# Nanobody mutants against the flagellar export chaperone FliS

The target is FliS from Cellvibrionaceae: MSIAVTQAAVTMEDAGEELTPHQVIQLLLDGALERLDQAALQLRCGREQEAGKLMGKAIGIINGLRESLDFDRGGEMAVKLDTLYGYLIRRLSEAEVDTGEFVLAESCKMLGELKAGWDDMAA

The starting nanobody, numbered sequentially along its chain: EVQLLESGGGLVQPGGSLRLSCAASGRTSDELAMGWFRQAPGKGREFVATITALRLITYYGDSVKGRFTISRDNSKNTAYLQMNSLRAEDTAVYYCAAIRFNEDGTSDNRVSAYWGQGTQVTVSS

All complexes described here are computer models, and every binding outcome is predicted from them rather than measured.

## Thr52→Ser

Thr52→Ser in the nanobody's CDR2 is expected to enhance affinity. Serine keeps the hydrogen bond to target Glu34 but, lacking threonine's methyl group, loses contact with Asp30. In CDR3, Arg110 meets target Leu28 and takes over the hydrogen bond to Ser68 from Asn109. The local contacts do not explain the gain. This mutant becomes the parent, the best design so far, on which further mutations are built and judged.

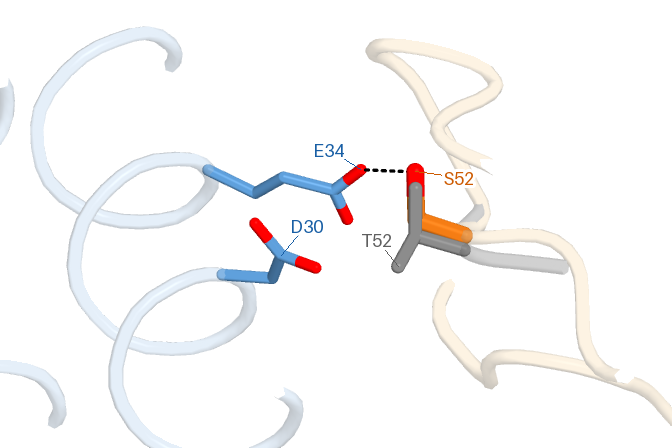
Thr52→Ser beside Asp30 and Glu34, with the old side chain gray, the new one orange and target residues blue. Dashes in these pictures mark polar contacts in a single prediction; the discussion ignores those that don't recur across predictions.

## Gly105→Asp

In CDR3, Gly105→Asp is predicted to weaken binding. The glycine backbone hydrogen-bonds to target Gly60 and Asn63. Aspartate loses these bonds and brings a negative charge close to Glu67, both plausible costs. Nanobody Arg110 gains a salt bridge to Glu67, evidently too little to compensate, and the parent stays.

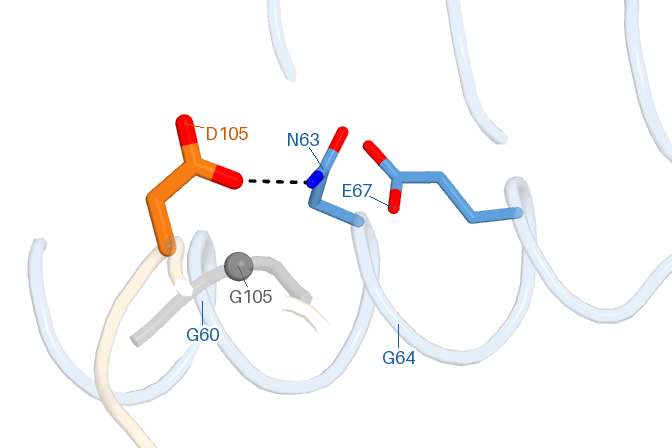
Gly105→Asp with target Gly60, Asn63, Gly64 and Glu67.

## Leu54→Lys

Leu54→Lys in CDR2 leaves predicted affinity about the same. Both residues lie against target Glu34 and Gln38 and hydrogen-bond to Glu34 through the backbone, an interaction that needs no particular side chain. The added charge forms no salt bridge, and leucine is retained.

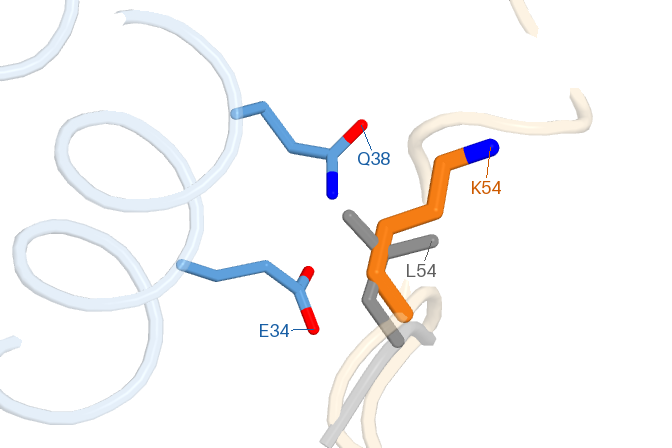
Leu54→Lys with target Glu34 and Gln38.

## Tyr59→His, Phe101→Asn, Gly105→Tyr

Together, Tyr59→His, Phe101→Asn and Gly105→Tyr are computed to be strongly unfavorable. The mutant cannot be placed reliably on FliS, so its contacts are unknown. In the parent, Tyr59 of CDR2 rests against target Gln26, Leu27 and Asp30 and hydrogen-bonds to Asp30 and Lys115, while Phe101 of CDR3 covers Leu27, Leu28, Gly31 and Ile61. Shrinking both and adding bulk at Gly105 could disrupt several anchors at once. None is kept.

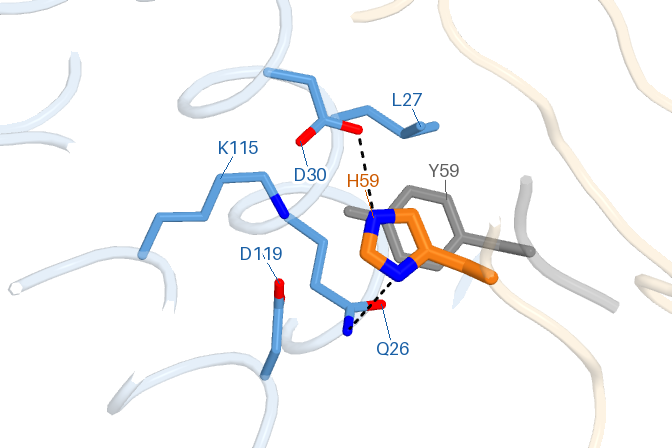
Tyr59→His with target Gln26, Leu27, Asp30, Lys115 and Asp119.

## Tyr59→Asn

On its own, Tyr59→Asn is expected to reduce affinity. Asparagine still hydrogen-bonds to target Asp30 and Lys115, but the ring's packing against Gln26, Leu27 and Asp30 is gone. Despite new contacts elsewhere, including nanobody Thr50 with Leu27, the result suggests that this site needs the ring as well as the polar tip. Tyrosine stays.

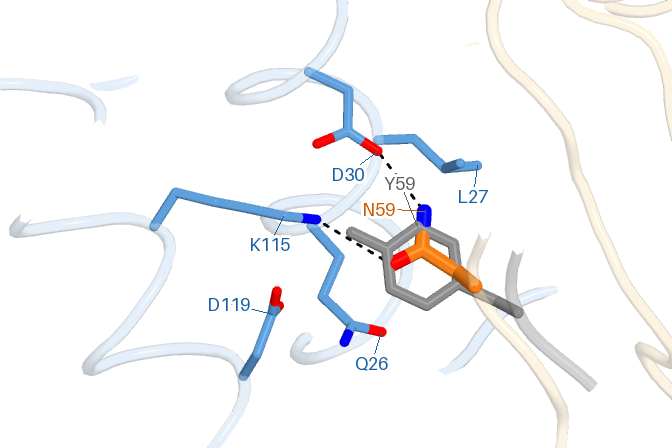
Tyr59→Asn with target Gln26, Leu27, Asp30 and Lys115.

## Tyr59→Arg, Gly105→Glu, Arg110→Gln

Binding is predicted to weaken sharply with Tyr59→Arg, Gly105→Glu and Arg110→Gln. Arg59 forms salt bridges with target Asp30 and Asp119, but leaves Leu27 and approaches the positive Lys115. Glu105 loses the glycine's backbone bonds, Gln110 trades Leu28 and Ser68 for Gly64, and the nanobody shifts on the target. The new salt bridges apparently cannot offset these losses, and the parent stands.

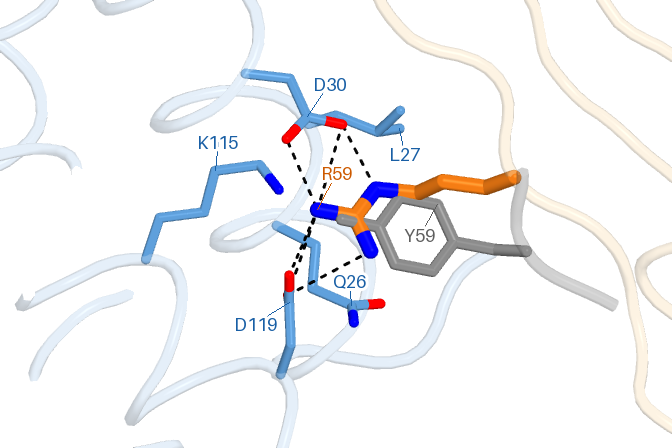
Tyr59→Arg with target Gln26, Leu27, Asp30, Lys115 and Asp119.

## Ala33→Pro, Leu54→Gln, Ala113→Tyr

The combination of Ala33→Pro, Leu54→Gln and Ala113→Tyr is predicted to strengthen binding. Position 33 in CDR1 has no lasting target contact before or after, and Gln54 preserves the leucine's contacts. In CDR3, Tyr113 exchanges a backbone hydrogen bond to target Glu13 for packing against Leu19, while nanobody Val111 gains Val24 and Phe101 gains Arg35. More nonpolar contact may help, although no mutation can be credited alone. All three enter the parent.

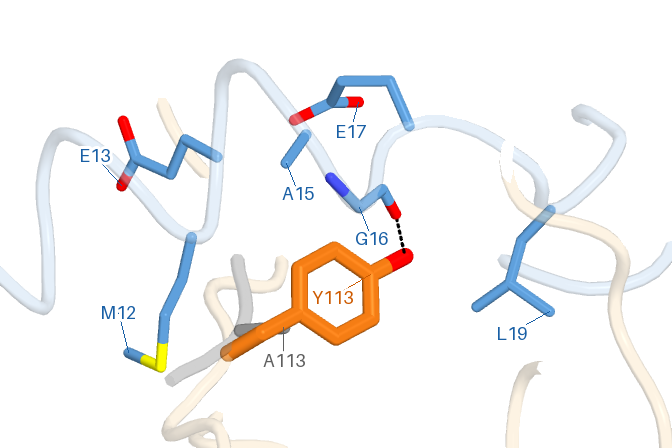
Ala113→Tyr with target Met12, Glu13, Ala15, Gly16, Glu17 and Leu19.

## Ile99→Phe, Phe101→Gly, Arg110→Leu

Ile99→Phe, Phe101→Gly and Arg110→Leu, all in CDR3, are expected to reduce affinity greatly. Modeling finds no trustworthy arrangement for this complex. Glycine removes the side chain covering target Leu27, Leu28 and Ile61, a likely cost. The effects of enlarging Ile99, which only grazes Leu27, and of replacing Arg110 cannot be separated from it. The parent is unchanged.

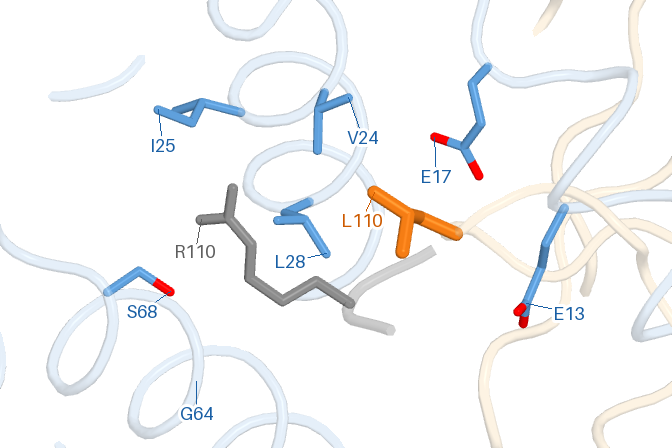
Arg110→Leu, overlaid on the parent's pose, with target Val24, Ile25, Leu28, Gly64 and Ser68.

## Tyr59→Val, Gly105→Ser, Val111→Trp

A large loss of affinity is predicted for Tyr59→Val, Gly105→Ser and Val111→Trp. The binding geometry is too uncertain to read. Valine offers neither the ring nor the hydroxyl of Tyr59, serine may disturb the close backbone approach at 105, and tryptophan may be too large where Val111 meets target Val24 and Leu28. The mutant is set aside.

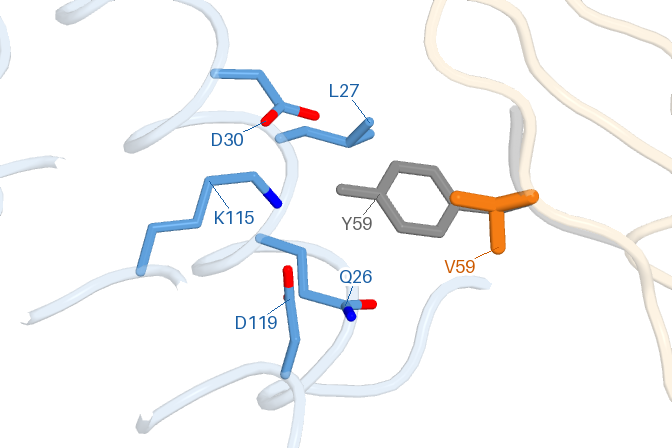
Tyr59→Val, overlaid on the parent's pose, with target Gln26, Leu27, Asp30 and Lys115.

## Ser52→Thr, Phe101→Leu, Arg110→Leu

Ser52→Thr, Phe101→Leu and Arg110→Leu are computed to be favorable as a set. Thr52 regains target Asp30. Leu101 gives up Gly31 and Arg35 but holds the hydrophobic Leu27, Leu28 and Ile61. Leu110 loses the Ser68 hydrogen bond and nestles among Met12, Val24, Leu28 and Gly64, a largely nonpolar site that plausibly suits it better than arginine. Nanobody Pro33 now reaches Leu27, and Gln54 hydrogen-bonds to Gln38.

All three are carried forward. Arg110→Leu also appeared in the Phe101→Gly mutant, a reminder that a combination's outcome says little about each member.

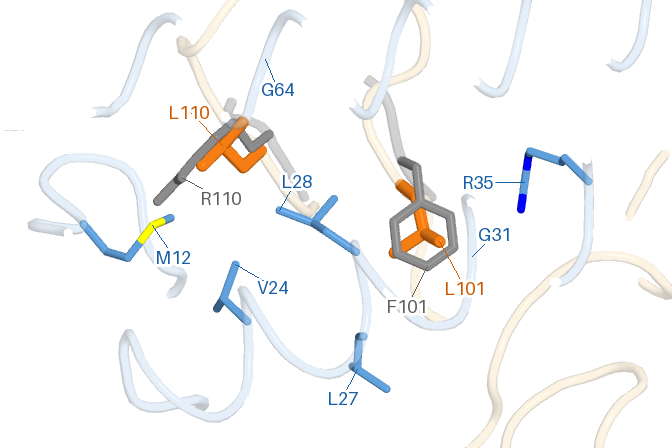
Arg110→Leu and Phe101→Leu with target Met12, Val24, Leu27, Leu28, Gly31, Arg35 and Gly64.

## Tyr59→His, Leu110→Ser, Tyr113→Val

Tyr59→His, Leu110→Ser and Tyr113→Val are predicted to weaken binding. Each shortens a side chain at the interface. His59 loses the hydrogen bonds to target Asp30 and Lys115, Ser110 only brushes Met12, Val24 and Leu28, and Val113 hardly reaches Leu19, where tyrosine covers both Glu18 and Leu19. The looser fit probably explains the decline, and the parent is retained.

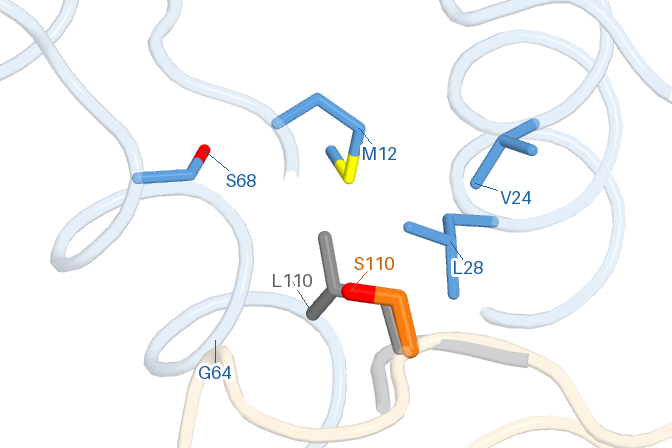
Leu110→Ser with target Met12, Val24, Leu28, Gly64 and Ser68.

## Thr52→Leu, Gln54→Asn, Leu110→Asp

With Thr52→Leu, Gln54→Asn and Leu110→Asp, affinity is expected to fall steeply. Leu52 touches target Glu34 but has no hydroxyl to bond with it, and the shorter Asn54 no longer reaches Gln38. Asp110 makes no persistent contact, consistent with a carboxylate being ill suited to the nonpolar site. None is adopted.

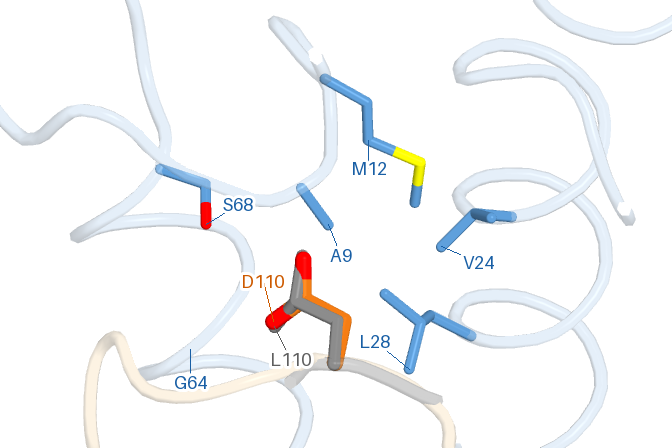
Leu110→Asp with target Met12, Val24, Leu28, Gly64 and Ser68.

## Pro33→Trp, Thr106→Leu, Val111→Ala

The mutant bearing Pro33→Trp, Thr106→Leu and Val111→Ala is computed to be highly unfavorable. Trp33 spreads over target Leu27, Asp30, Gly31 and Glu34, but nanobody Ile99 and Leu101 lose Leu27, suggesting that the large ring crowds them out. In CDR3, Leu106 loses threonine's marginal contact with Gly64, and Ala111 lets go of Val24. The parent stays.

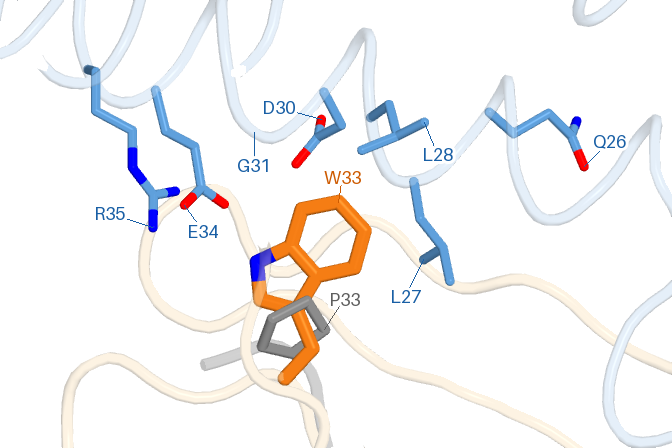
Pro33→Trp with target Leu27, Asp30, Gly31 and Glu34.

## Leu110→Ile

Leu110→Ile is predicted to be essentially neutral. Isoleucine keeps target Leu28 and Gly64 while losing Met12 and Val24, which suggests that nonpolar bulk near Leu28 matters more than exact shape. Leucine remains.

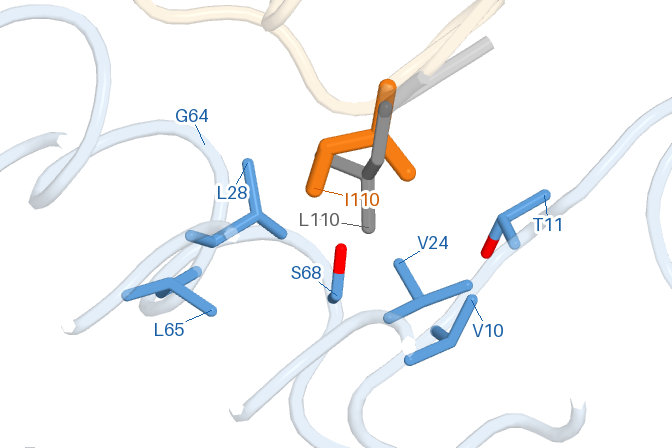
Leu110→Ile with target Val24, Leu28, Gly64, Leu65 and Ser68.

## Leu101→Pro, Gly105→Ala, Val111→Gly

Leu101→Pro, Gly105→Ala and Val111→Gly are expected to reduce affinity severely. No dependable model of the complex emerges. The mutations cut back the side chains facing target Leu27, Leu28, Ile61 and Val24, and each alters backbone flexibility, so CDR3 may lose both its packing and its shape. They are discarded.

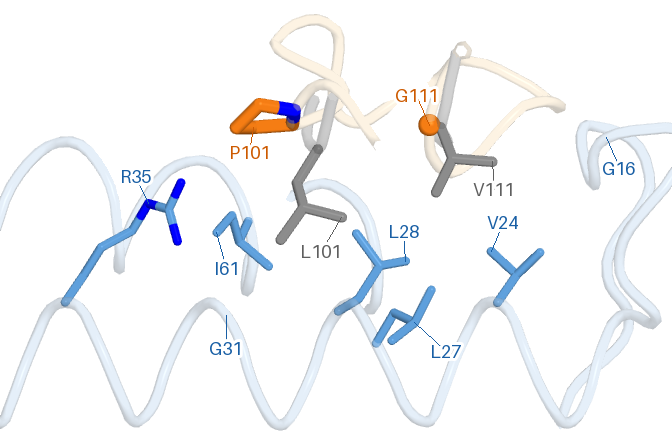
Leu101→Pro and Val111→Gly, overlaid on the parent's pose, with target Val24, Leu27, Leu28 and Ile61.

## The final design

The best design differs from the start by Ala33→Pro, Leu54→Gln, Phe101→Leu, Arg110→Leu and Ala113→Tyr. It is predicted to bind far more strongly, with a confidently modeled interface.

Final sequence: EVQLLESGGGLVQPGGSLRLSCAASGRTSDELPMGWFRQAPGKGREFVATITAQRLITYYGDSVKGRFTISRDNSKNTAYLQMNSLRAEDTAVYYCAAIRLNEDGTSDNLVSYYWGQGTQVTVSS

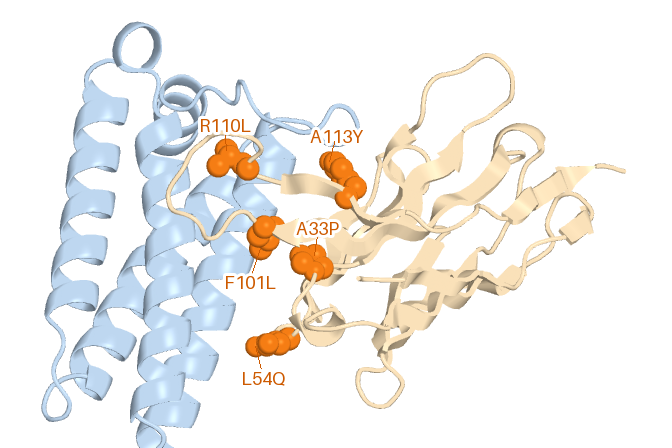
The final complex, with FliS pale blue, the nanobody pale orange and side chains that differ from the start as orange spheres.

## What FliS wants from a binder

The predictions favor nonpolar side chains over the target's helical patch of Val24, Leu27, Leu28 and Ile61. The nanobody supplies leucine at 101, leucine or isoleucine at 110 and valine at 111, supported by Pro33 and Ile99. Tyr113 joins framework Phe37 and Phe47 against target Leu19. Most of these preferences are inferred from combined mutations.

Single mutations give the clearest support for nanobody Tyr59, which pairs ring packing with hydrogen bonds to target Asp30 and Lys115, and for Gly105, whose backbone bonds to Gly60 and Asn63. Position 52 appears to suit a small hydroxyl side chain directed at Glu34, while 54 is more tolerant. Salt bridges from nanobody Glu31, Arg55 and Glu103 to target Lys57, Asp37 and Arg35, respectively, are present at both start and finish but go untested.

The models argue against replacing Tyr59 or Gly105, especially with an acid at 105 beside target Glu67. More tentatively, they disfavor glycine, proline or asparagine at 101, short polar or acidic residues at 110, a bulky ring at 33, and much larger or smaller residues at 111.